# Designing a minibinder against an HK97 gp10 family phage protein

The surface this binder covers is an exposed strand flanked by helices, with nonpolar patches bordered by charged side chains. It belongs to an HK97 gp10 family phage protein from Eubacterium, of which the sequence shown may be a single domain.

Target: MATCKMYAGEDFALMLSKLDTNADMIAKKAIYEGAGILADEINKNLKRVLSDDATGEMAKSFGIAPIKNNYEGWDTKLGFEGYDSKGTPNQLKARVLESGKHNQPKRPFVRPSINKKKKEVVQVMDETINEEIKKLDK

Starting binder: SEKYKGMSKEELKEYFKEELKKLGDKSPLPVVVFVIDPDDNKDDPNNLDGRLYAGIRVYKALVYQKLLNELQ

Backbone model:
């Protein structure tokens, strides 16, 4: 009784101390798996709407932000950073391409990528979470 | 970790079940969102707050509930 109860309490306390670490590892793996799929589609559509030279600079600036661990969950962003060789912000170039501007019709590439891949990305992340949890149960 | 001290395994499961209910119609699945600048379509190269990105979120209530249910 007492020996079994004491060891059971310590096992549960150890599980609690690892809960946050395991959840963080699992969520981050799922996010990187899902983000990879979406990033590939965004890059594919970027090549469709831009010349080879312009695509190269914007593609290099495109990436996955560090995953933030906040109160409600894990968040990340896929977006553009830095400046091109002319000093123009790459996020501005992406925004203008997607939304258009005066005398430049829009050429969307991010929104169609999300629309096309959203269901797959959500499913893959959910499957990854379930698979990683089962590995902990060995 | 300090937040859950004094709770039994069953109490923790119920706590996260209730947290998932608070999400309401928010999906219990991972979320993908699209974010762009306002529709005002302003060509201001100095307006960096309105960035274009795709966002991904995984809710803690989702992951913690799955973890606790699997570790029965």
């Amino acid at each position: 009784m007492a020996t079994c109860k004491m060891y059971a309490g310590e096992d549960f306390a150890l599980m609690l101390s690892k809960l946050d670490t395991n959840a963080d590892m699992i969520a981050k793996k799922a996010i990187y798996e899902g983000a990879g799929i979406l990033a590939d589609e965004i890059n594919k559509n970027l090549k469709r709407v831009l010349s080879d030279d312009a695509t190269g600079e914007m593609a290099k600036s495109f990436g996955i932000a560090p995953i933030k661990n906040n109160y409600e969950g894990w968040d990340t962003k896929l977006g553009f950073e830095g400046y091109d060789s002319k000093g123009t912000p790459n996020q501005l170039k992406a925004r203008v391409l997607e939304s258009g501007k005066h005398n430049q019709p829009k050429r969307p590439f991010v929104r169609p990528s999300i629309n096309k891949k959203k269901k797959e990305v959500v499913q893959v992340m959910d499957e990854t979470i379930n698979e990683e949890i089962k590995k902990l149960d060995k | 970790s300090e937040k859950y001290k004094g709770m039994s395994k069953e109490e923790l499961k119920e706590y996260f079940k209730e947290e998932l209910k608070k999400l309401g119609d928010k999906s219990p699945l991972p979320v993908v969102v699209f974010v762009i600048d306002p529709d005002d379509n302003k060509d201001d190269p100095n307006n960096l707050d309105g960035r274009l990105y795709a966002g991904i979120r995984v809710y803690k209530a989702l992951v913690y509930q799955k973890l606790l249910n699997e570790l029965q």

The 72-residue binder pairs its second strand with the target's backbone at Trp74, Thr76 and Leu78, while its second helix lies across target Leu19, Ala23 and Ile133. Nothing here was made or tested: all structures and binding effects are predictions. Each step alters the incumbent, the best design so far, and is compared with it.

## Step 1: Y53A + V63Y

This pair is expected to hurt. In the binder's second strand, Ala53 cannot reach target Lys77 as tyrosine did. In the second helix, Tyr63 retains valine's contacts with target Ala23 and Trp74 and adds Ile26, but the binder shifts, and its Phe34 leaves target Glu98 and Val110. Either lost packing or added bulk could be responsible.

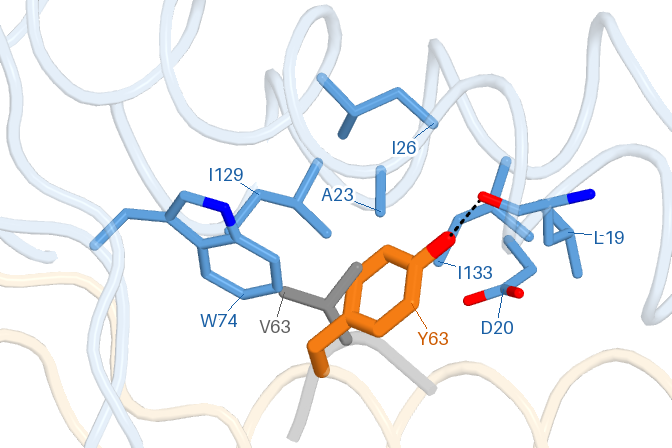
V63Y near target Ala23, Ile26 and Trp74, with the old side chain gray, the new one orange and target residues blue. Only one of the repeated predictions is pictured each time, with dashes for its possible hydrogen bonds; the text goes by what most predictions agree on, which may be fewer bonds.

## Step 2: V58F + Y64F

Together, these substitutions are computed to be unfavorable. Phe58, on the second strand, extends beyond target Ile31 and Trp74 to Ala27, Met125 and Ile129. Helical Phe64, however, lacks the hydroxyl that bonded to target Asp20, and also loses its packing on Leu19, Ala23 and Trp74. The gain at one site apparently fails to offset the loss at the other.

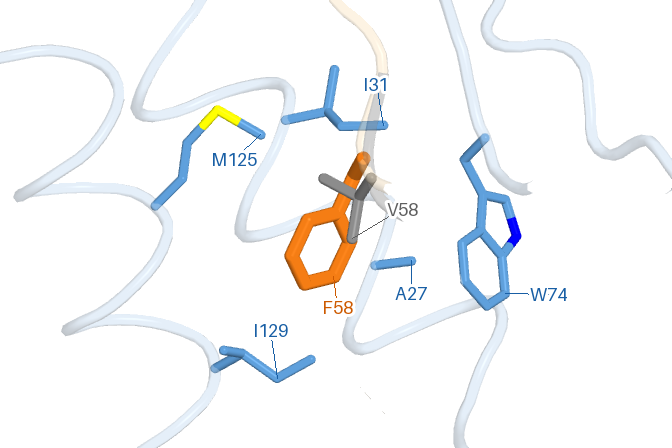
V58F among target Ala27, Ile31, Trp74, Met125 and Ile129.

## Step 3: L52F + E70P

Little change is expected. Phe52 keeps leucine's place against target Ala94, Arg95, Glu98 and Val110, and also reaches Phe80. Pro70 removes a negative charge near target Asp137, but only grazes Ile133 and may strain the binder's helix. The starting design remains the incumbent.

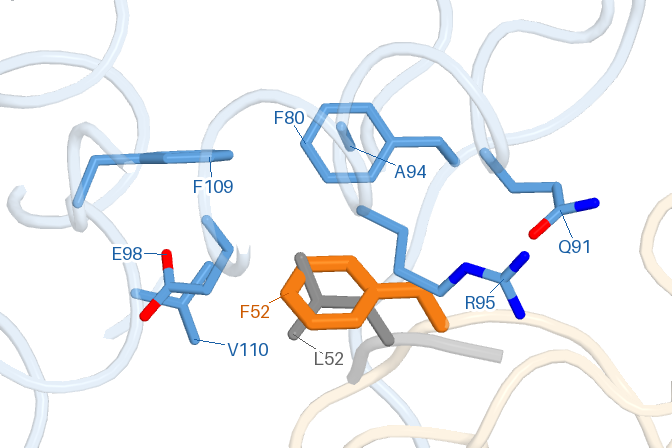
L52F beside target Phe80, Ala94, Arg95, Glu98 and Val110.

## Step 4: Y53F + K60R

The computed effect is neutral. Phe53 still rests on target Lys77, suggesting that the ring suffices without its hydroxyl. Arg60, in the second helix, preserves lysine's hydrogen bonds to target Asn69, Asn70 and Glu72, adding one to the Tyr71 backbone while losing some packing.

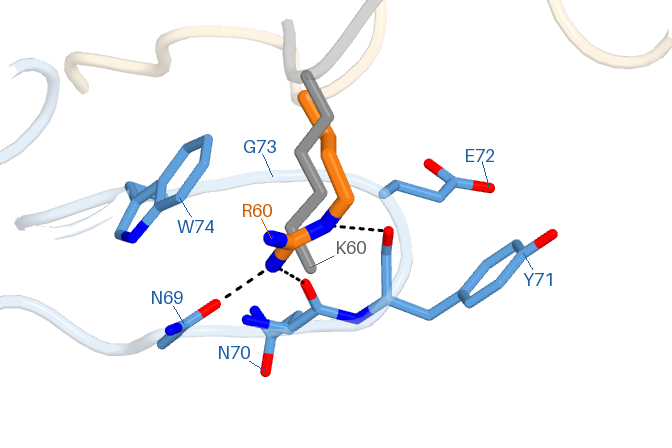
K60R alongside target Asn69 through Trp74.

## Step 5: P45R + L71Y

These substitutions are expected neither to help nor to hurt. Binder loop position 45 has no lasting target contact as proline or arginine. Near the binder's C terminus, Tyr71 lies against target Met15 just as leucine did, so the larger ring finds no new partner.

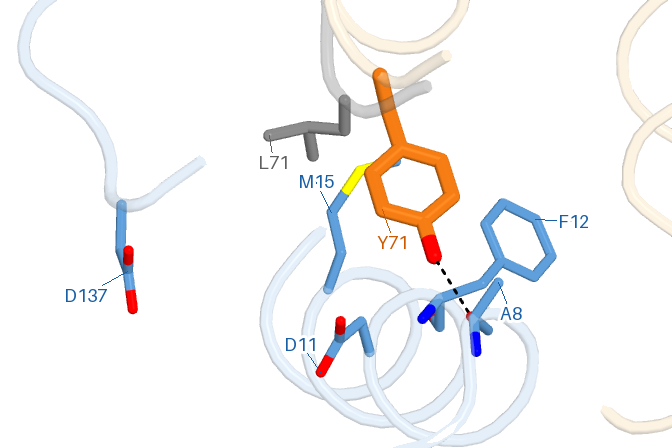
L71Y near target Phe12 and Met15.

## Step 6: P30V + L48I

Again the prediction hardly moves. In a binder loop, Val30 keeps proline's contact with target Met125 but gives up Asp126. In another loop, Leu48 only brushed target Pro89 and Gln91, and its isomer isoleucine finds no stable contact, so little is at stake.

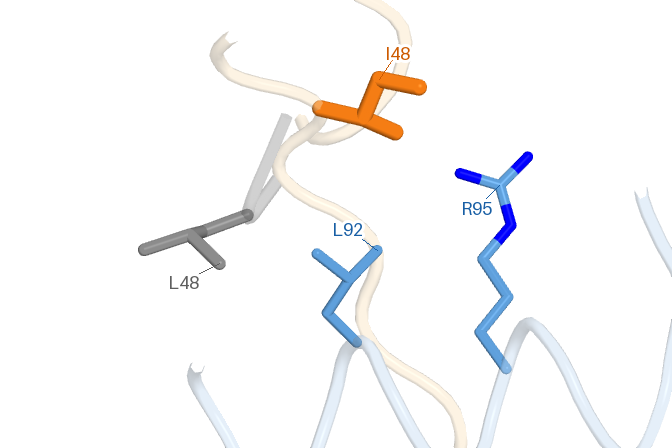
L48I near target Leu92 and Arg95, with the old binder superimposed on the new pose.

## Step 7: E19K + L48F

This combination is expected to help, and it becomes the incumbent. Phe48 packs against target Tyr83, Pro89 and Gln91, and its backbone hydrogen-bonds to Gln91. A broad aromatic ring plausibly spans a gap that leucine and isoleucine could not. Lys19, in the binder's first helix, has no consistent target contact in this model, like the glutamate before it. Its charge reversal could still contribute, so the credit cannot be divided.

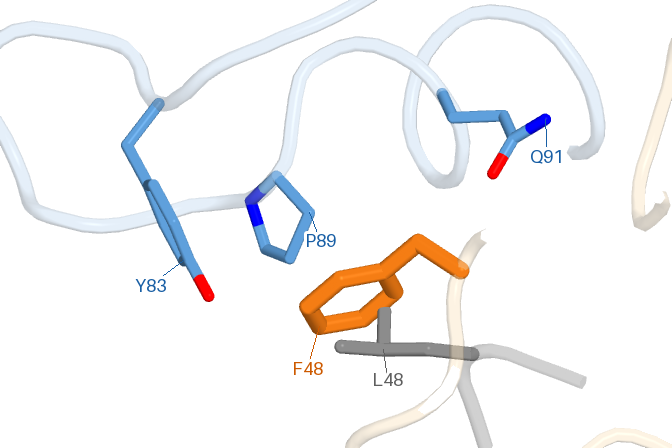
L48F against target Tyr83, Pro89 and Gln91.

## Step 8: I56S + V63W

The pair is computed to be strongly unfavorable. Binder Ile56 filled a hydrophobic pocket formed by target Ile31, Ala35, Leu78 and Met125. Small, polar serine keeps the backbone bond to Thr76 but packs only against Met125, probably leaving a cavity. Trp63 trades target Trp74 for Leu19, Ala23, Ile26, Ile129 and Ile133. The binder shifts, as it did with Tyr63, hinting that a large ring fits poorly here.

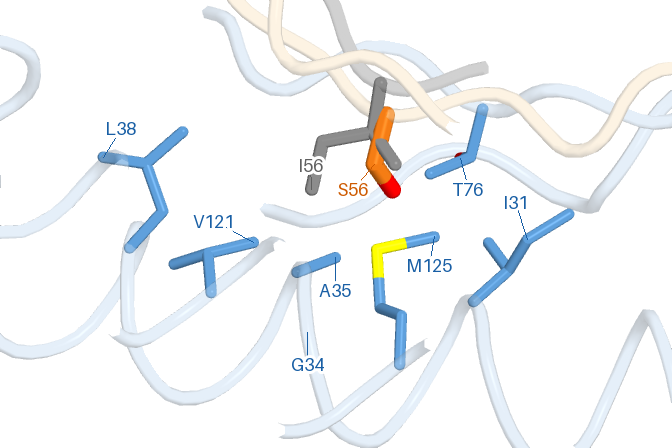
I56S among target Ile31, Ala35, Thr76 and Met125.

## Step 9: R51E + K66S

These changes are expected to hurt. Glu51, in a binder loop, removes a positive charge beside target Arg95, forms a salt bridge with Lys77 and hydrogen-bonds to Gln91, though it loses arginine's packing on Arg95. Ser66 gives up more. The helical lysine it replaces bridged to target Asp126, hydrogen-bonded to Asn130 and laid its aliphatic stem on Ile129 and Ile133. Serine is too short for these roles, a likely source of the penalty.

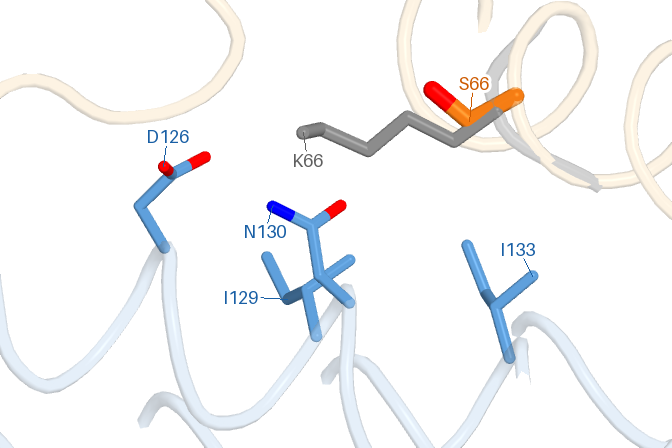
K66S facing target Asp126, Ile129, Asn130 and Ile133.

## Step 10: K3L + F34L

Computed to be favorable, these substitutions join E19K + L48F in a new incumbent. Near the binder's N terminus, Leu3 packs on target Leu19 and Leu136, where lysine had no settled contact. The segment rearranges: binder Met7 gains target Met15, Leu16 and Leu19, while binder Tyr4 loses contacts. On the first strand, Leu34 holds target Val110, Arg111 and Ile114 but releases Glu98. Better coverage of the nonpolar patch around target Leu19 is a plausible explanation, although neither change is tried alone.

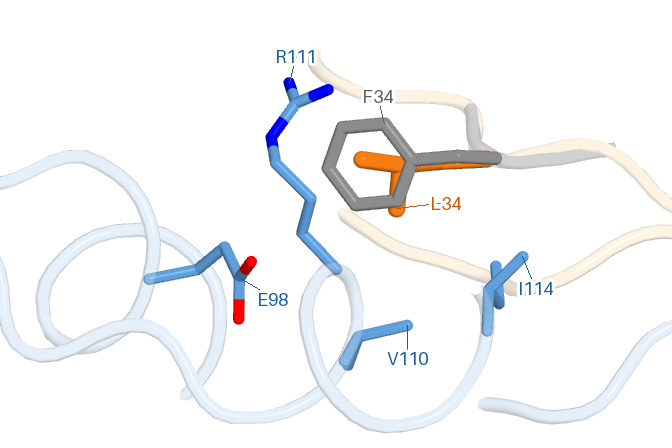
F34L beside target Glu98, Val110, Arg111 and Ile114.

## Step 11: Y59P + E70A

The calculation is unfavorable for this pair. At the end of the binder's second strand, Tyr59 packed on target Glu72; proline only skims it and constrains the backbone. Ala70 relieves the like-charge approach to target Asp137 but surrenders most of glutamate's packing there and on Ile133.

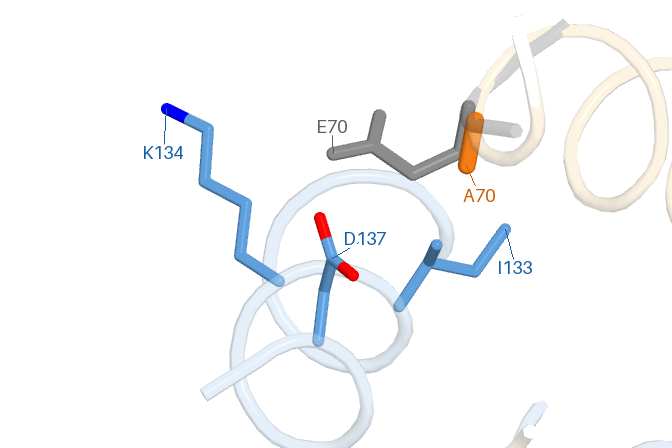
E70A near target Ile133, Lys134 and Asp137.

## Step 12: N41K + L52P

This step is expected to hurt. Binder loop position 41 stays clear of the target with either side chain. Pro52 retains target Ala94, Arg95 and Glu98 but loses Phe109 and Val110. Leucine and phenylalanine both reach Val110, so proline may be too short, and its ring may also distort the binder's strand.

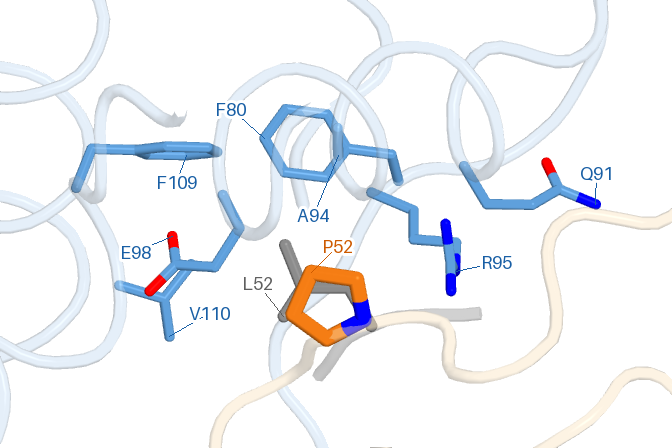
L52P near target Ala94, Arg95, Glu98, Phe109 and Val110.

## Step 13: R51G + Y59P

The result is computed to be unfavorable. Gly51 eliminates the charge repulsion with target Arg95, but also arginine's packing against Leu92 and Arg95, and it probably loosens the loop. Pro59 again makes only glancing contact with target Glu72. Either could account for the decline.

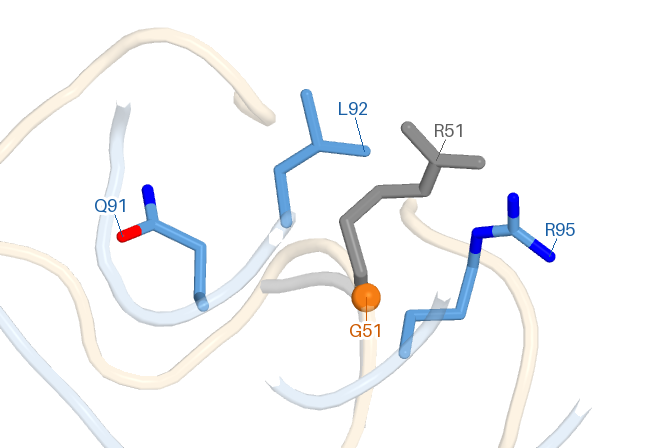
R51G beside target Gln91, Leu92 and Arg95.

## Step 14: N41K + L67Q

No appreciable effect is expected. Gln67, in the second helix, packs on target Ile133 as leucine did, suggesting that this site tolerates a polar tip. Lys41 now approaches the like-charged target Lys77. Its presence in a neutral pair points toward L52P as the liability in step 12.

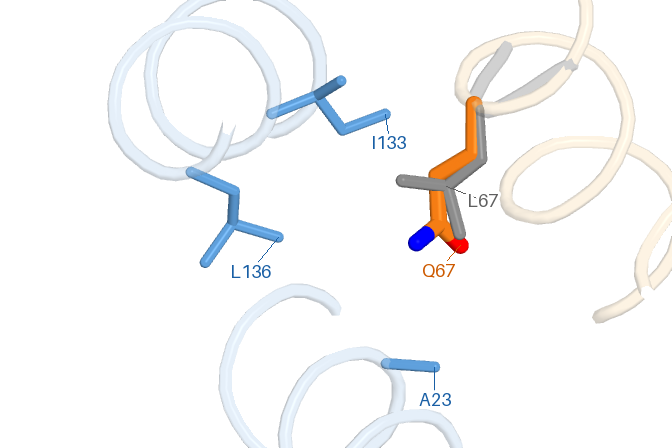
L67Q near target Ala23, Ile133 and Leu136.

## Step 15: E2N + Y59P

This pairing is expected to hurt. Binder position 2 is marginal to the interface, grazing target Leu136 as either glutamate or asparagine. Pro59 once more loses tyrosine's packing on target Glu72, and binder Lys26 loses its salt bridge to that residue. Y59P has now accompanied a decline with three different partners, making it the probable common cause.

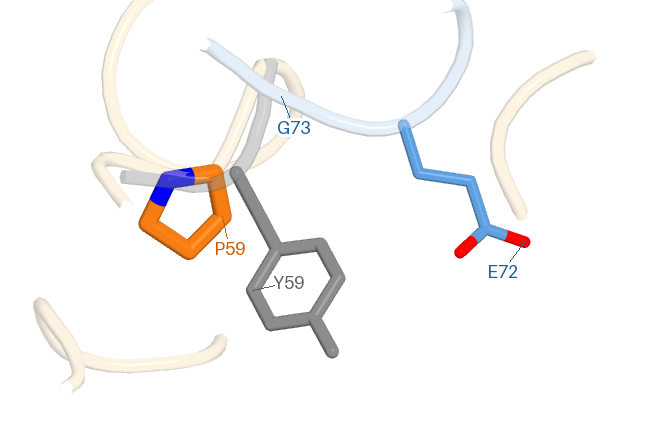
Y59P next to target Glu72 and Gly73.

## Step 16: E11L + Y15R

These first-helix substitutions are computed to be unfavorable. Leu11 gains a contact with target Phe12 that glutamate lacked. Arg15 keeps target Leu16 but loses tyrosine's packing on Leu19 and its hydrogen bond to Asp20. Although arginine could in principle pair with that aspartate, no salt bridge appears. Tyrosine seems better matched to this mixed nonpolar and acidic surface.

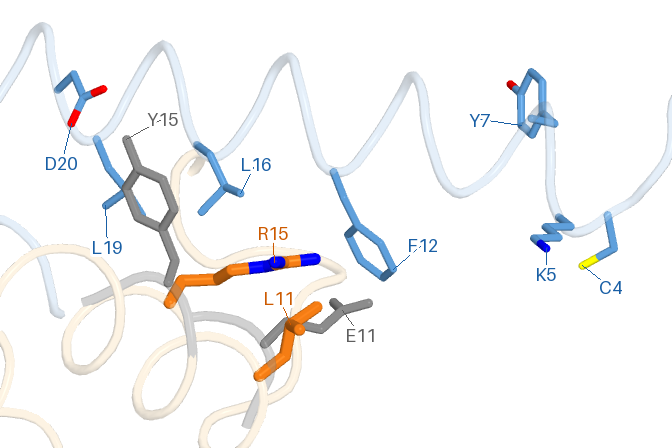
Y15R and E11L near target Phe12, Leu16, Leu19 and Asp20.

## The resulting design

The best design is the incumbent from step 10, carrying K3L + E19K + F34L + L48F. It is predicted to bind far better than the starting design, and its interface is modelled with confidence.

Final binder: SELYKGMSKEELKEYFKEKLKKLGDKSPLPVVVLVIDPDDNKDDPNNFDGRLYAGIRVYKALVYQKLLNELQ

In this model, binder Lys19 forms a salt bridge with target Asp20. Binder Phe48 now lies against target Gly63, Ile64, Ala65, Gly79 and Glu81, so its exact seat is uncertain.

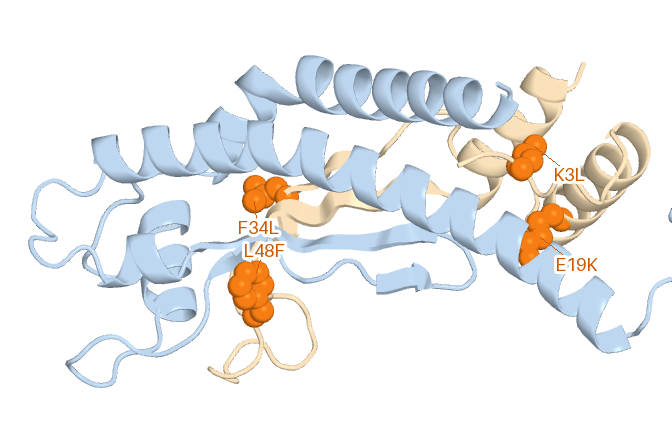
The final complex, with the target pale blue, the binder pale orange and side chains that differ from the start as orange spheres.

## What this target wants from a binder

The predictions favor a paired strand supported by hydrophobic side chains. Binder Ala54, Ile56 and Val58 supply the backbone hydrogen bonds, with Ile56 filling the pocket at target Ile31 and Leu78. Binder position 52 suits leucine or phenylalanine, position 34 accepts leucine, and positions 48, 53 and 59 appear to prefer aromatic rings. Binder Leu3, Met7 and Tyr15 cover the nonpolar patch around target Leu19.

At the polar margins, the models favor side chains that both pack and bond: binder Tyr15 and Tyr64 toward target Asp20, lysine or arginine at binder position 60, and binder Lys66 toward target Asp126.

Because substitutions came in pairs, the cautions are inferences. The predictions argue against proline at binder positions 52 and 59, serine at 56 or 66, and large rings at 63. Removing a like-charge contact at 51 or 70 brings no computed gain in the pairs tried, all of which also sacrifice packing.